The target is an mRNA interferase from Streptosporangiaceae.

Target sequence: MLELRRGDIVYVFLHGRVGFERNDDHYVNGRPALVIQNDGGNSRRSQTIVATLTGARAYKNKPTQVLVGKEELGAGGKDSVIDCGDILTIDRRRINECMGVWASLSPSTMRAVDAALQKSLALPRTS

Starting binder sequence: MLEEFIEKLKSLLEQLDNAKSLEEIDEVQEEYRVVFAQIWMEYMDFEGSEGDGEEREKKEEQFAEIFRLIEQVEELIIYKKAHH

In silico complex, binder last:
């Protein structure tokens, strides 16, 4: 079983989604996503929680979006957006095992993700 | 550009067919992981772009071929590791 930590980038199958949800029915190998579940859950559960990535064109300067520089996304990476408004619980079997953990985001980027999640979920700020 | 991804994936399939050890398979898989990530970056850019007509339809067909080859590469990696 793949060892996951909060901040890891993995590739996730989003097959079978509906409506305006991001839907990858045509592609079985999965889209990039950020693990946001705490590591206690990551080590104990068969499920994890992710936020999806999109290309930089999708950036609208929303407080729920985080720009990620290509340098954090491995060889051939491009500037991308973490969409903290698109959060899902997935079974770990949706994670592409041939790709495994592709990258891990810096602490500074994860602090921006924390702020974006607080906005998306209407949580009180923590100091 | 998309044709280059198609040719790279076909080359990886040939390399996997010829691989004789777990070490050789792991080396091809590492190259594959980089190509896969590059493909997804290009696909996300294409997915977010606006356009229609014949040019877009061609790219959609090329991406469909790319993802079909990806499935073949991954199935072969899994098979070869199980049967080396």
């Amino acid at each position: 079983m793949l060892e996951l930590r909060r901040g890891d980038i993995v590739y996730v199958f989003l097959h079978g989604r509906v409506g305006f949800e991001r839907n990858d029915d045509h592609y079985v190998n999965g889209r990039p996503a950020l693990v946001i579940q705490n590591d206690g859950g990551n080590s104990r559960r068969s499920q994890t929680i992710v936020a999806t990535l999109t290309g930089a064109r999708a950036y609208k300067n929303k407080p729920t979006q985080v720009l990620v520089g290509k340098e954090e996304l491995g060889a051939g990476g491009k500037d991308s957006v973490i969409d903290c408004g698109d959060i899902l619980t997935i079974d770990r079997r949706r994670i592409n095992e041939c790709m495994g953990v592709w990258a891990s985001l810096s602490p500074s980027t994860m602090r921006a993700v924390d702020a974006a999640l607080q906005k998306s979920l209407a949580l009180p700020r923590t100091s | 550009m998309l044709e280059e991804f198609i040719e790279k994936l076909k080359s990886l399939l040939e390399q996997l067919d010829n691989a004789k050890s777990l070490e050789e398979i792991d080396e091809v898989q590492e190259e594959y992981r980089v190509v896969f990530a590059q493909i997804w970056m290009e696909y996300m850019d294409f997915e977010g772009s606006e356009g229609d007509g014949e040019e877009r339809e061609k790219k959609e067909e090329q991406f469909a071929e790319i993802f079909r080859l990806i499935e073949q590469v991954e199935e072969l990696i899994i098979y070869k590791k199980a049967h080396h």

Every structure and every change in binding described here is a computational prediction, not an experimental observation.

What does W40I+G48L, in the binder's second helix, do to the starting design?

Prediction: The modelled interface improves. Binder G48 only grazes target R57, whereas leucine lies against target G55, R57 and A58. At binder position 40, isoleucine keeps tryptophan's contacts with target Y11 and G30 but gives up R31, P32 and a hydrogen bond to the G30 backbone. Binder D45 also loses its salt bridge to target R57. The added nonpolar contact at 48 may outweigh these losses, though neither replacement is tested alone. This becomes the working design.

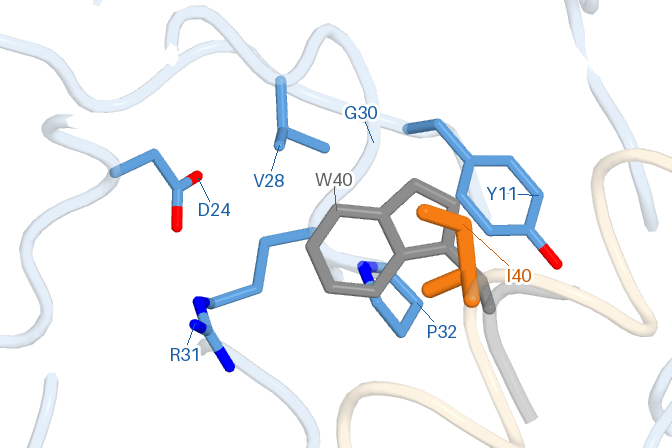
W40I near target Y11, G30, R31 and P32, with the old side chain gray, the new one orange and target residues blue. Dashes in these pictures mark polar contacts in a single prediction; the text follows the consensus of the predictions, so the two can differ.

How does the working design respond to Q38K+M41S, both in the second helix?

Prediction: The pair is expected to be harmless, with no clear gain. Binder position 38 touches target G76 as either glutamine or lysine. Binder M41 rests against target G77 and K78; serine keeps the K78 contact and hydrogen-bonds to the G76 backbone. The pair is not kept.

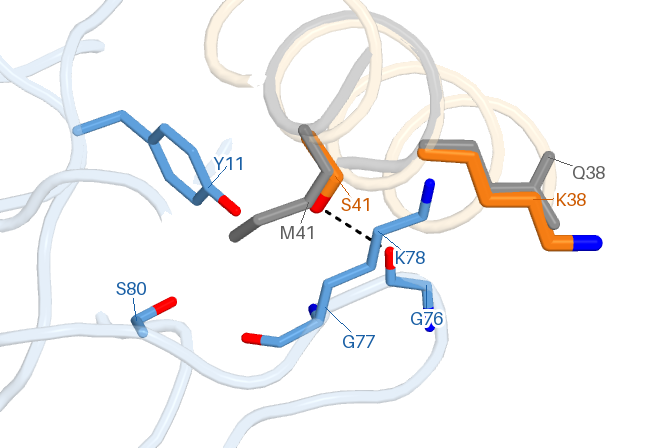
Q38K and M41S beside target G76, G77 and K78.

What about L13I, in the binder's first helix?

Prediction: The modelled interface is essentially unchanged. Neither leucine nor its isomer makes lasting contact with the target from here, so little effect is unsurprising. The working design keeps L13.

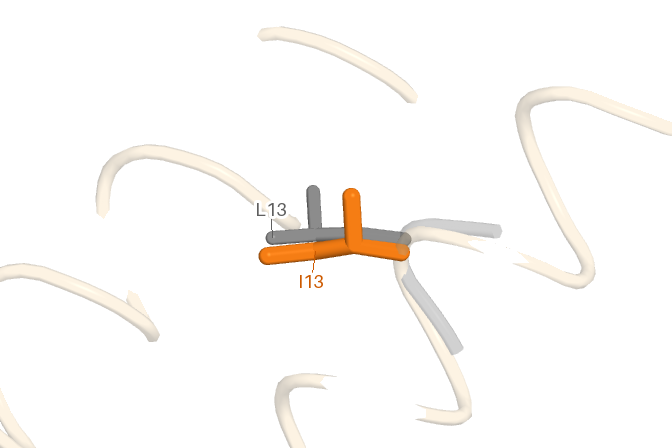
L13I, with no target residue near enough to be drawn.

What follows from R33F+E74V, in the second and third helices?

Prediction: This design comes out about level with the working design. Binder R33 hydrogen-bonds to the backbone of target M99 and V101. Phenylalanine cannot do that, but it lies against target C98, M99 and W102. Valine at binder position 74 loses glutamate's hydrogen bond to target N96 and its contact with C98. The binder shifts, and its Y32 gains a hydrogen bond to target N29 while its Q29 loses one to target C98. Gains and losses may cancel, and neither replacement is retained.

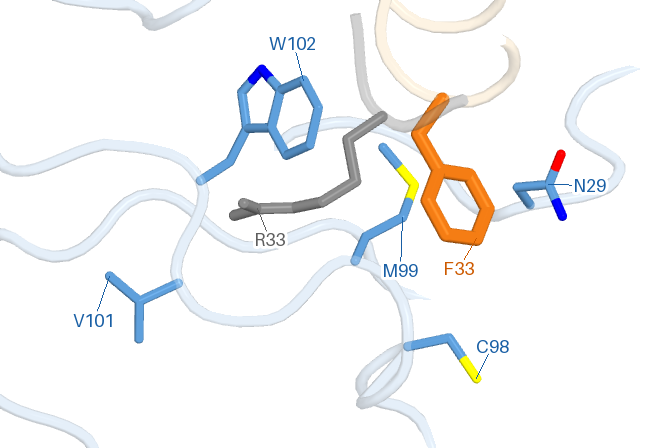
R33F among target C98, M99, V101 and W102.

Does Q38M, in the second helix, make a difference?

Prediction: It is predicted to be harmless, but no more than that. Methionine meets target G76 just as glutamine does, which suggests that this contact does not depend on a polar amide. Binder Q38 stays.

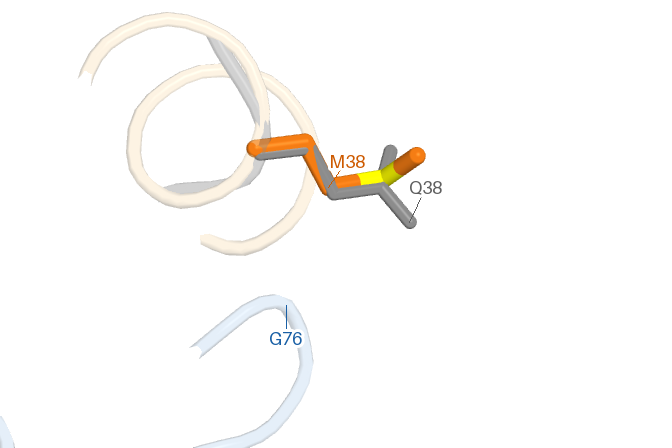
Q38M next to target G76.

What happens with M41F, a turn further along?

Prediction: The modelled interface neither improves nor deteriorates. The ring keeps methionine's contacts with target G77 and K78 and also reaches P32 and L73. Meanwhile, binder F36 and I40 both lose touch with target G30. There appears to be room for an aromatic group here, but no net reward, and the replacement is set aside.

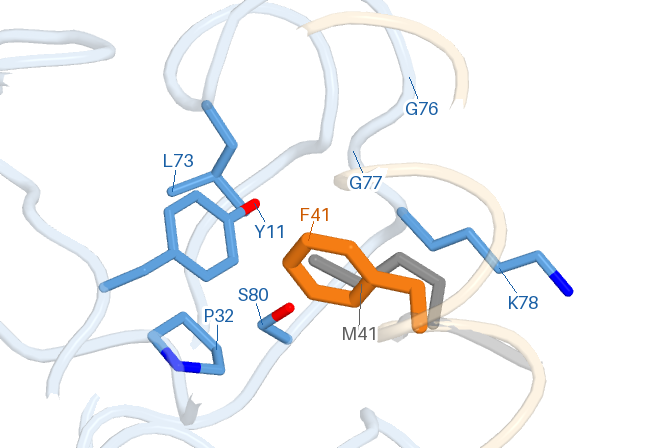
M41F amid target P32, L73, G77 and K78.

How do the neighboring replacements I40N+M41W fare?

Prediction: The modelled interface deteriorates. Asparagine at binder position 40 still touches target Y11 and hydrogen-bonds to the G30 backbone. Tryptophan at 41 adds target T54 and S80 to methionine's contacts, with a hydrogen bond to the G76 backbone. These extra contacts do not explain the decline. Burying a polar amide in place of isoleucine could be costly, as could fitting in the large ring. Both are dropped.

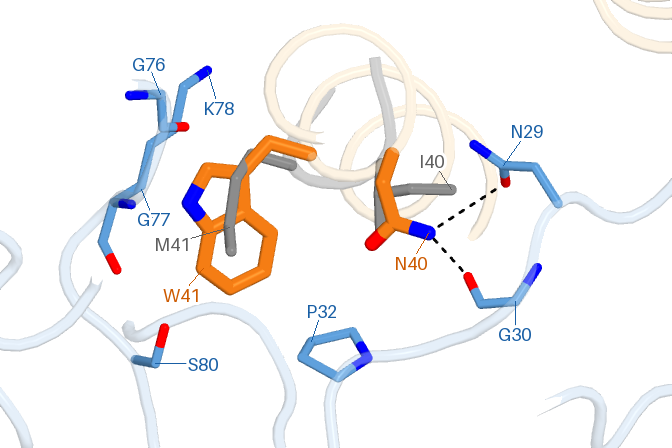
I40N and M41W with target G30, P32, G76, G77 and K78.

What is the effect of Y32F+F36M, one turn apart on the second helix?

Prediction: The pair is predicted to be very harmful. Binder position 32 only skims the target around C98, with or without its hydroxyl. The clearer change is at binder position 36, where phenylalanine spans target Y11, G30 and M99 and methionine reaches only M99. Losing a broad ring against this largely nonpolar patch is a plausible cause, although Y32F may contribute. The working design keeps both original residues.

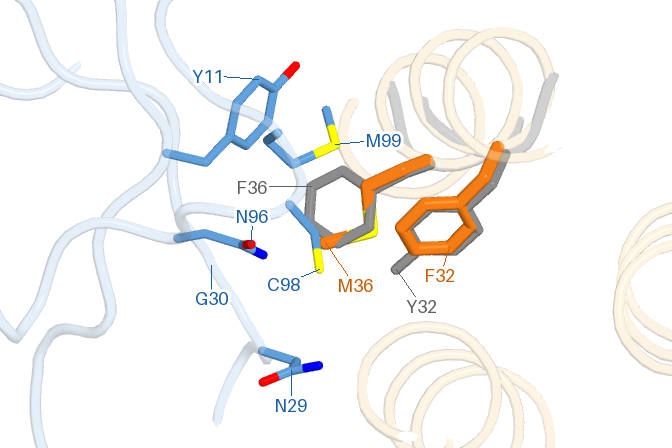
Y32F and F36M facing target Y11, G30, C98 and M99.

Where does M44K+S49W, in the second helix and the loop after it, leave the binder?

Prediction: The modelled interface deteriorates. Binder M44 nestles against target P32 and T54; lysine abandons both and brings a positive charge close to target R31. Binder S49 brushes target R57, while tryptophan finds no stable partner. The binder also shifts, and its L48 parts from target G55 and R57. Charge repulsion and lost nonpolar contact at 44 offer a likely, though not isolated, explanation. Neither replacement is kept.

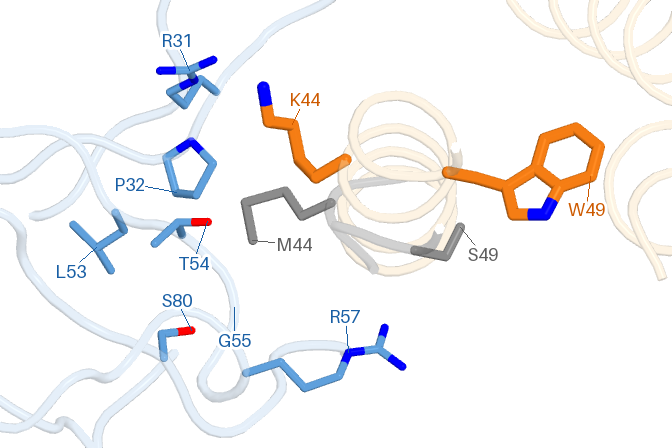
M44K and S49W near target R31, P32, T54 and R57.

What does M41S do on its own?

Prediction: This replacement is predicted to be helpful. Serine gives up methionine's contact with target G77, stays against K78 and hydrogen-bonds to the K78 backbone. A small hydroxyl side chain may suit the exposed backbone of this glycine-rich loop. Since Q38K+M41S brought no gain, lysine at binder position 38 may have offset the benefit, perhaps through its proximity to the positive target K78. M41S joins W40I+G48L in the working design.

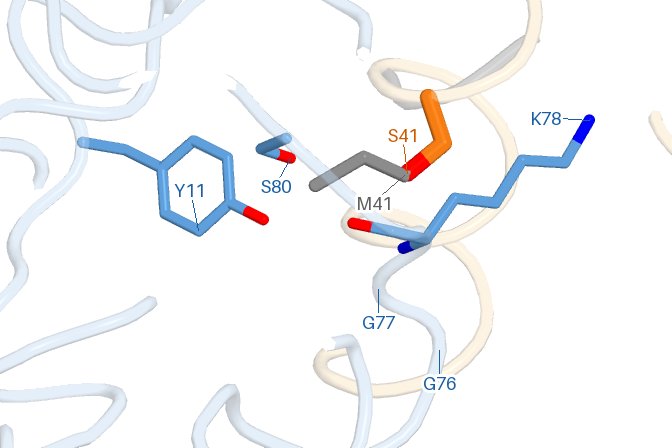
M41S beside target G76, G77 and K78.

How does this working design take R33M+E74H, in the second and third helices?

Prediction: The pair is expected to be harmful. Methionine at binder position 33 touches target M99 and W102 but cannot make arginine's hydrogen bonds to the M99 and V101 backbone. Histidine at 74 preserves glutamate's hydrogen bond to target N96 and its contact with C98. Binder V34 and Q38 also lose target A75 and G76, respectively. The missing arginine bonds may matter, but R33F+E74V lost them without a net penalty, so they are probably not the whole story. The pair is discarded.

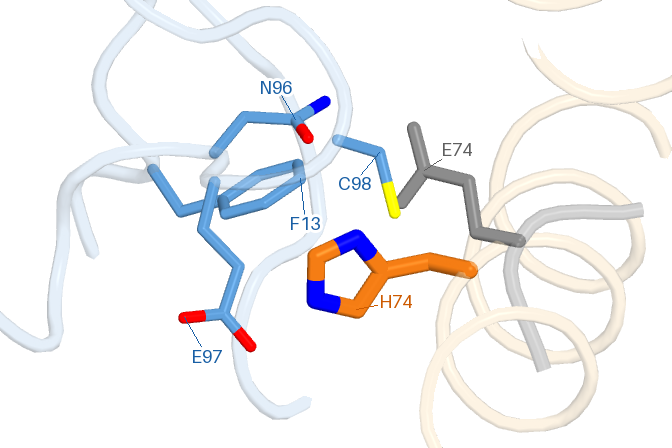
E74H near target F13, N96 and C98.

What comes of E74R+I78V, both in the third helix?

Prediction: The modelled interface improves. Arginine at binder position 74 gives up the hydrogen bond to target N96, but its long side chain lies against F13 as well as C98. Valine at 78 has only a glancing contact with target C98, where isoleucine sat closer. Binder Y32 now hydrogen-bonds to target N96 and settles against C98 and M99. The benefit may come from this rearrangement as a whole, and cannot be assigned to either replacement. Both enter the working design.

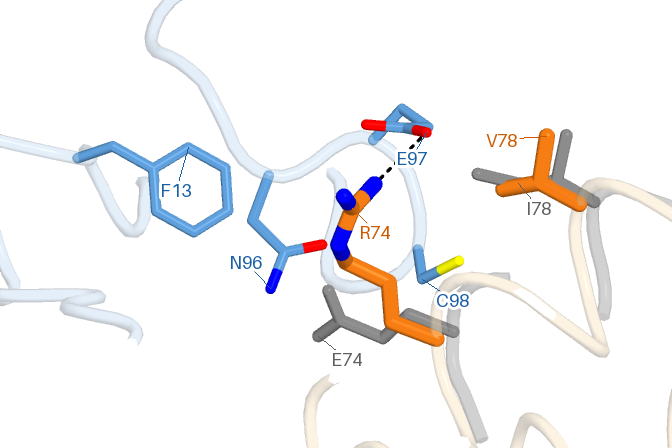
E74R and I78V with target F13, N96, E97 and C98.

What happens when the second helix receives Q38S+E42V?

Prediction: These replacements are predicted to be harmful. Serine at binder position 38 scarcely reaches target G76, and valine at 42 cannot form glutamate's salt bridge with target K78. Binder D45 also loses its backbone hydrogen bond to target R57. Binder S41 gains hydrogen bonds to the backbone of target G76 and K78, apparently without compensating. The lost charge pair is a reasonable suspect, though the shorter side chain at 38 may also matter. The working design stays as it is.

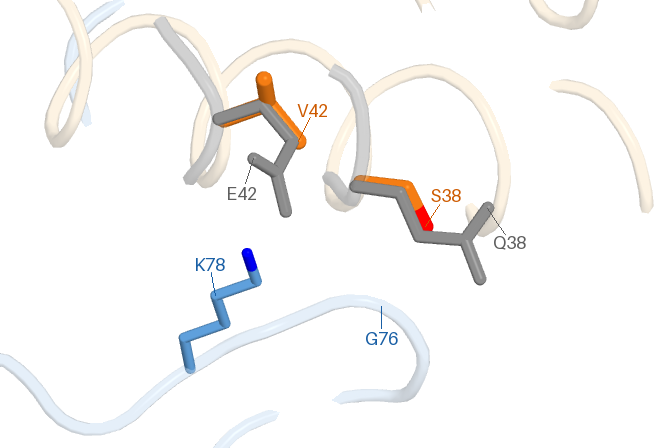
Q38S and E42V beside target G76 and K78.

How does I40M+Y43F, in the same helix, turn out?

Prediction: The modelled interface deteriorates. Methionine at binder position 40 keeps isoleucine's contact with target Y11 and adds G30. Binder Y43 has no persistent partner in the working design, and phenylalanine merely grazes target N29. No lost contact accounts for the result, and the pair is not carried forward.

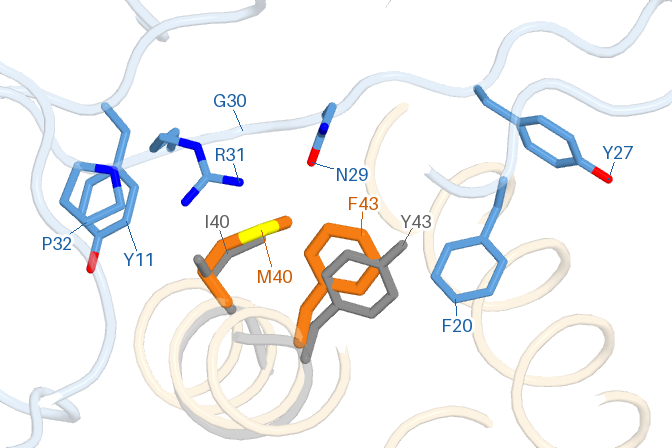
I40M and Y43F near target Y11, N29 and G30.

And Q38E+Y43Q, also in the second helix?

Prediction: The pair is expected to be harmless, without offering an advantage. Glutamate at binder position 38 maintains the contact with target G76, while position 43 holds no steady contact as either tyrosine or glutamine. Both positions seem to allow some variety. The working design retains Q38 and Y43.

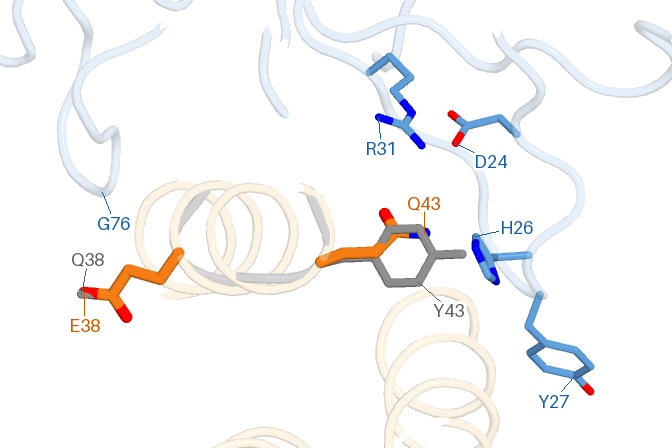
Q38E and Y43Q with target Y27, R31 and G76.

What does L48Y do at the end of the second helix?

Prediction: Tyrosine is predicted to be harmful here. It keeps leucine's contacts with target R57 and A58 but loses G55. Binder A37 also leaves target G76, although binder R33 and I40 pick up contacts elsewhere. Leucine's compact, branched shape probably fits this spot better than a long ring with a polar tip. L48 stays.

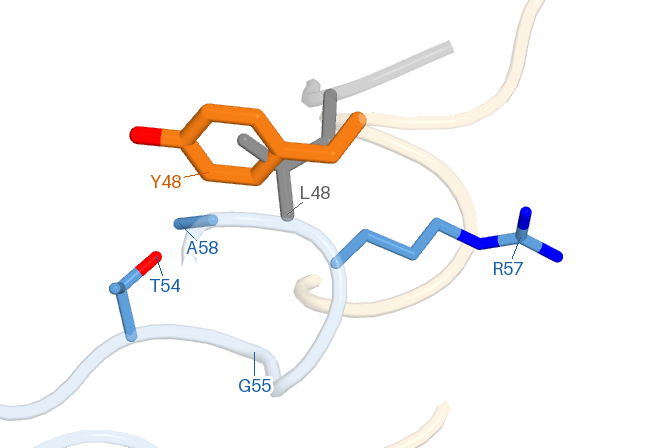
L48Y against target G55, R57 and A58.

What is the result of Q29V, earlier in that helix?

Prediction: The modelled interface deteriorates sharply. Binder Q29 hydrogen-bonds to the backbone of target C98, whereas the short, nonpolar valine hardly reaches that residue. Binder Y32 also loses its hydrogen bond to target N96, and binder R74 its contact with target C98. Glutamine thus appears to support a local network, although valine's weaker preference for helices could add to the cost. The replacement is rejected.

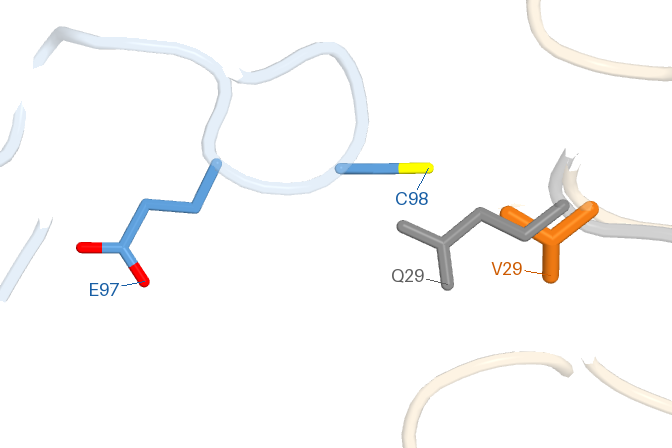
Q29V near target E97 and C98.

The best design overall carries W40I+M41S+G48L+E74R+I78V. It is predicted to bind far better than the starting design, and its interface is modelled with confidence.

Its sequence: MLEEFIEKLKSLLEQLDNAKSLEEIDEVQEEYRVVFAQIISEYMDFELSEGDGEEREKKEEQFAEIFRLIEQVRELIVYKKAHH

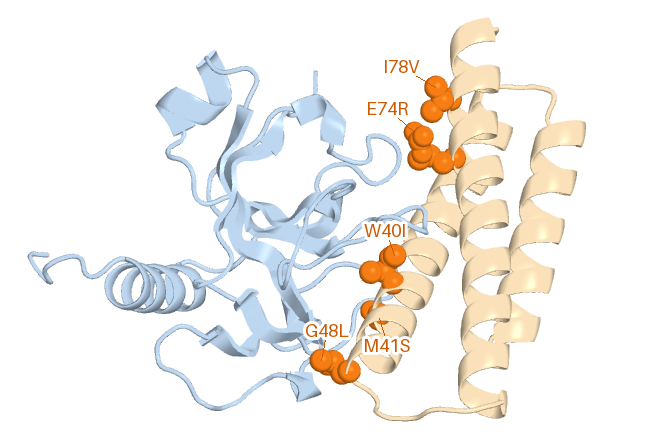
The whole final complex, with the target pale blue, the binder pale orange and side chains that differ from the start as orange spheres.

The predictions favor a binder whose second helix carries most of the interface, supported by the third. Around target N96 to V101, they favor side chains that can hydrogen-bond: glutamine at binder position 29 above all, alongside Y32 and R33. Binder R74, introduced together with V78, extends this patch to target F13.

Along the second helix, they favor nonpolar side chains of the right shape: binder F36 against target Y11 and M99, I40 against target Y11, M44 against target P32 and T54, and L48 against target G55, R57 and A58. Beside target K78, they favor a small serine at binder position 41 and an acidic residue at 42, while binder E47 pairs with target R31. Binder positions 13, 38 and 43 appear more forgiving.

The clearest replacements to avoid are Q29V and L48Y, each predicted to be harmful alone. Paired replacements also caution against removing the ring at binder position 36, losing the charge at 42 or placing a positive charge near target R31. Extra bulk or additional contacts do not by themselves ensure better predicted binding.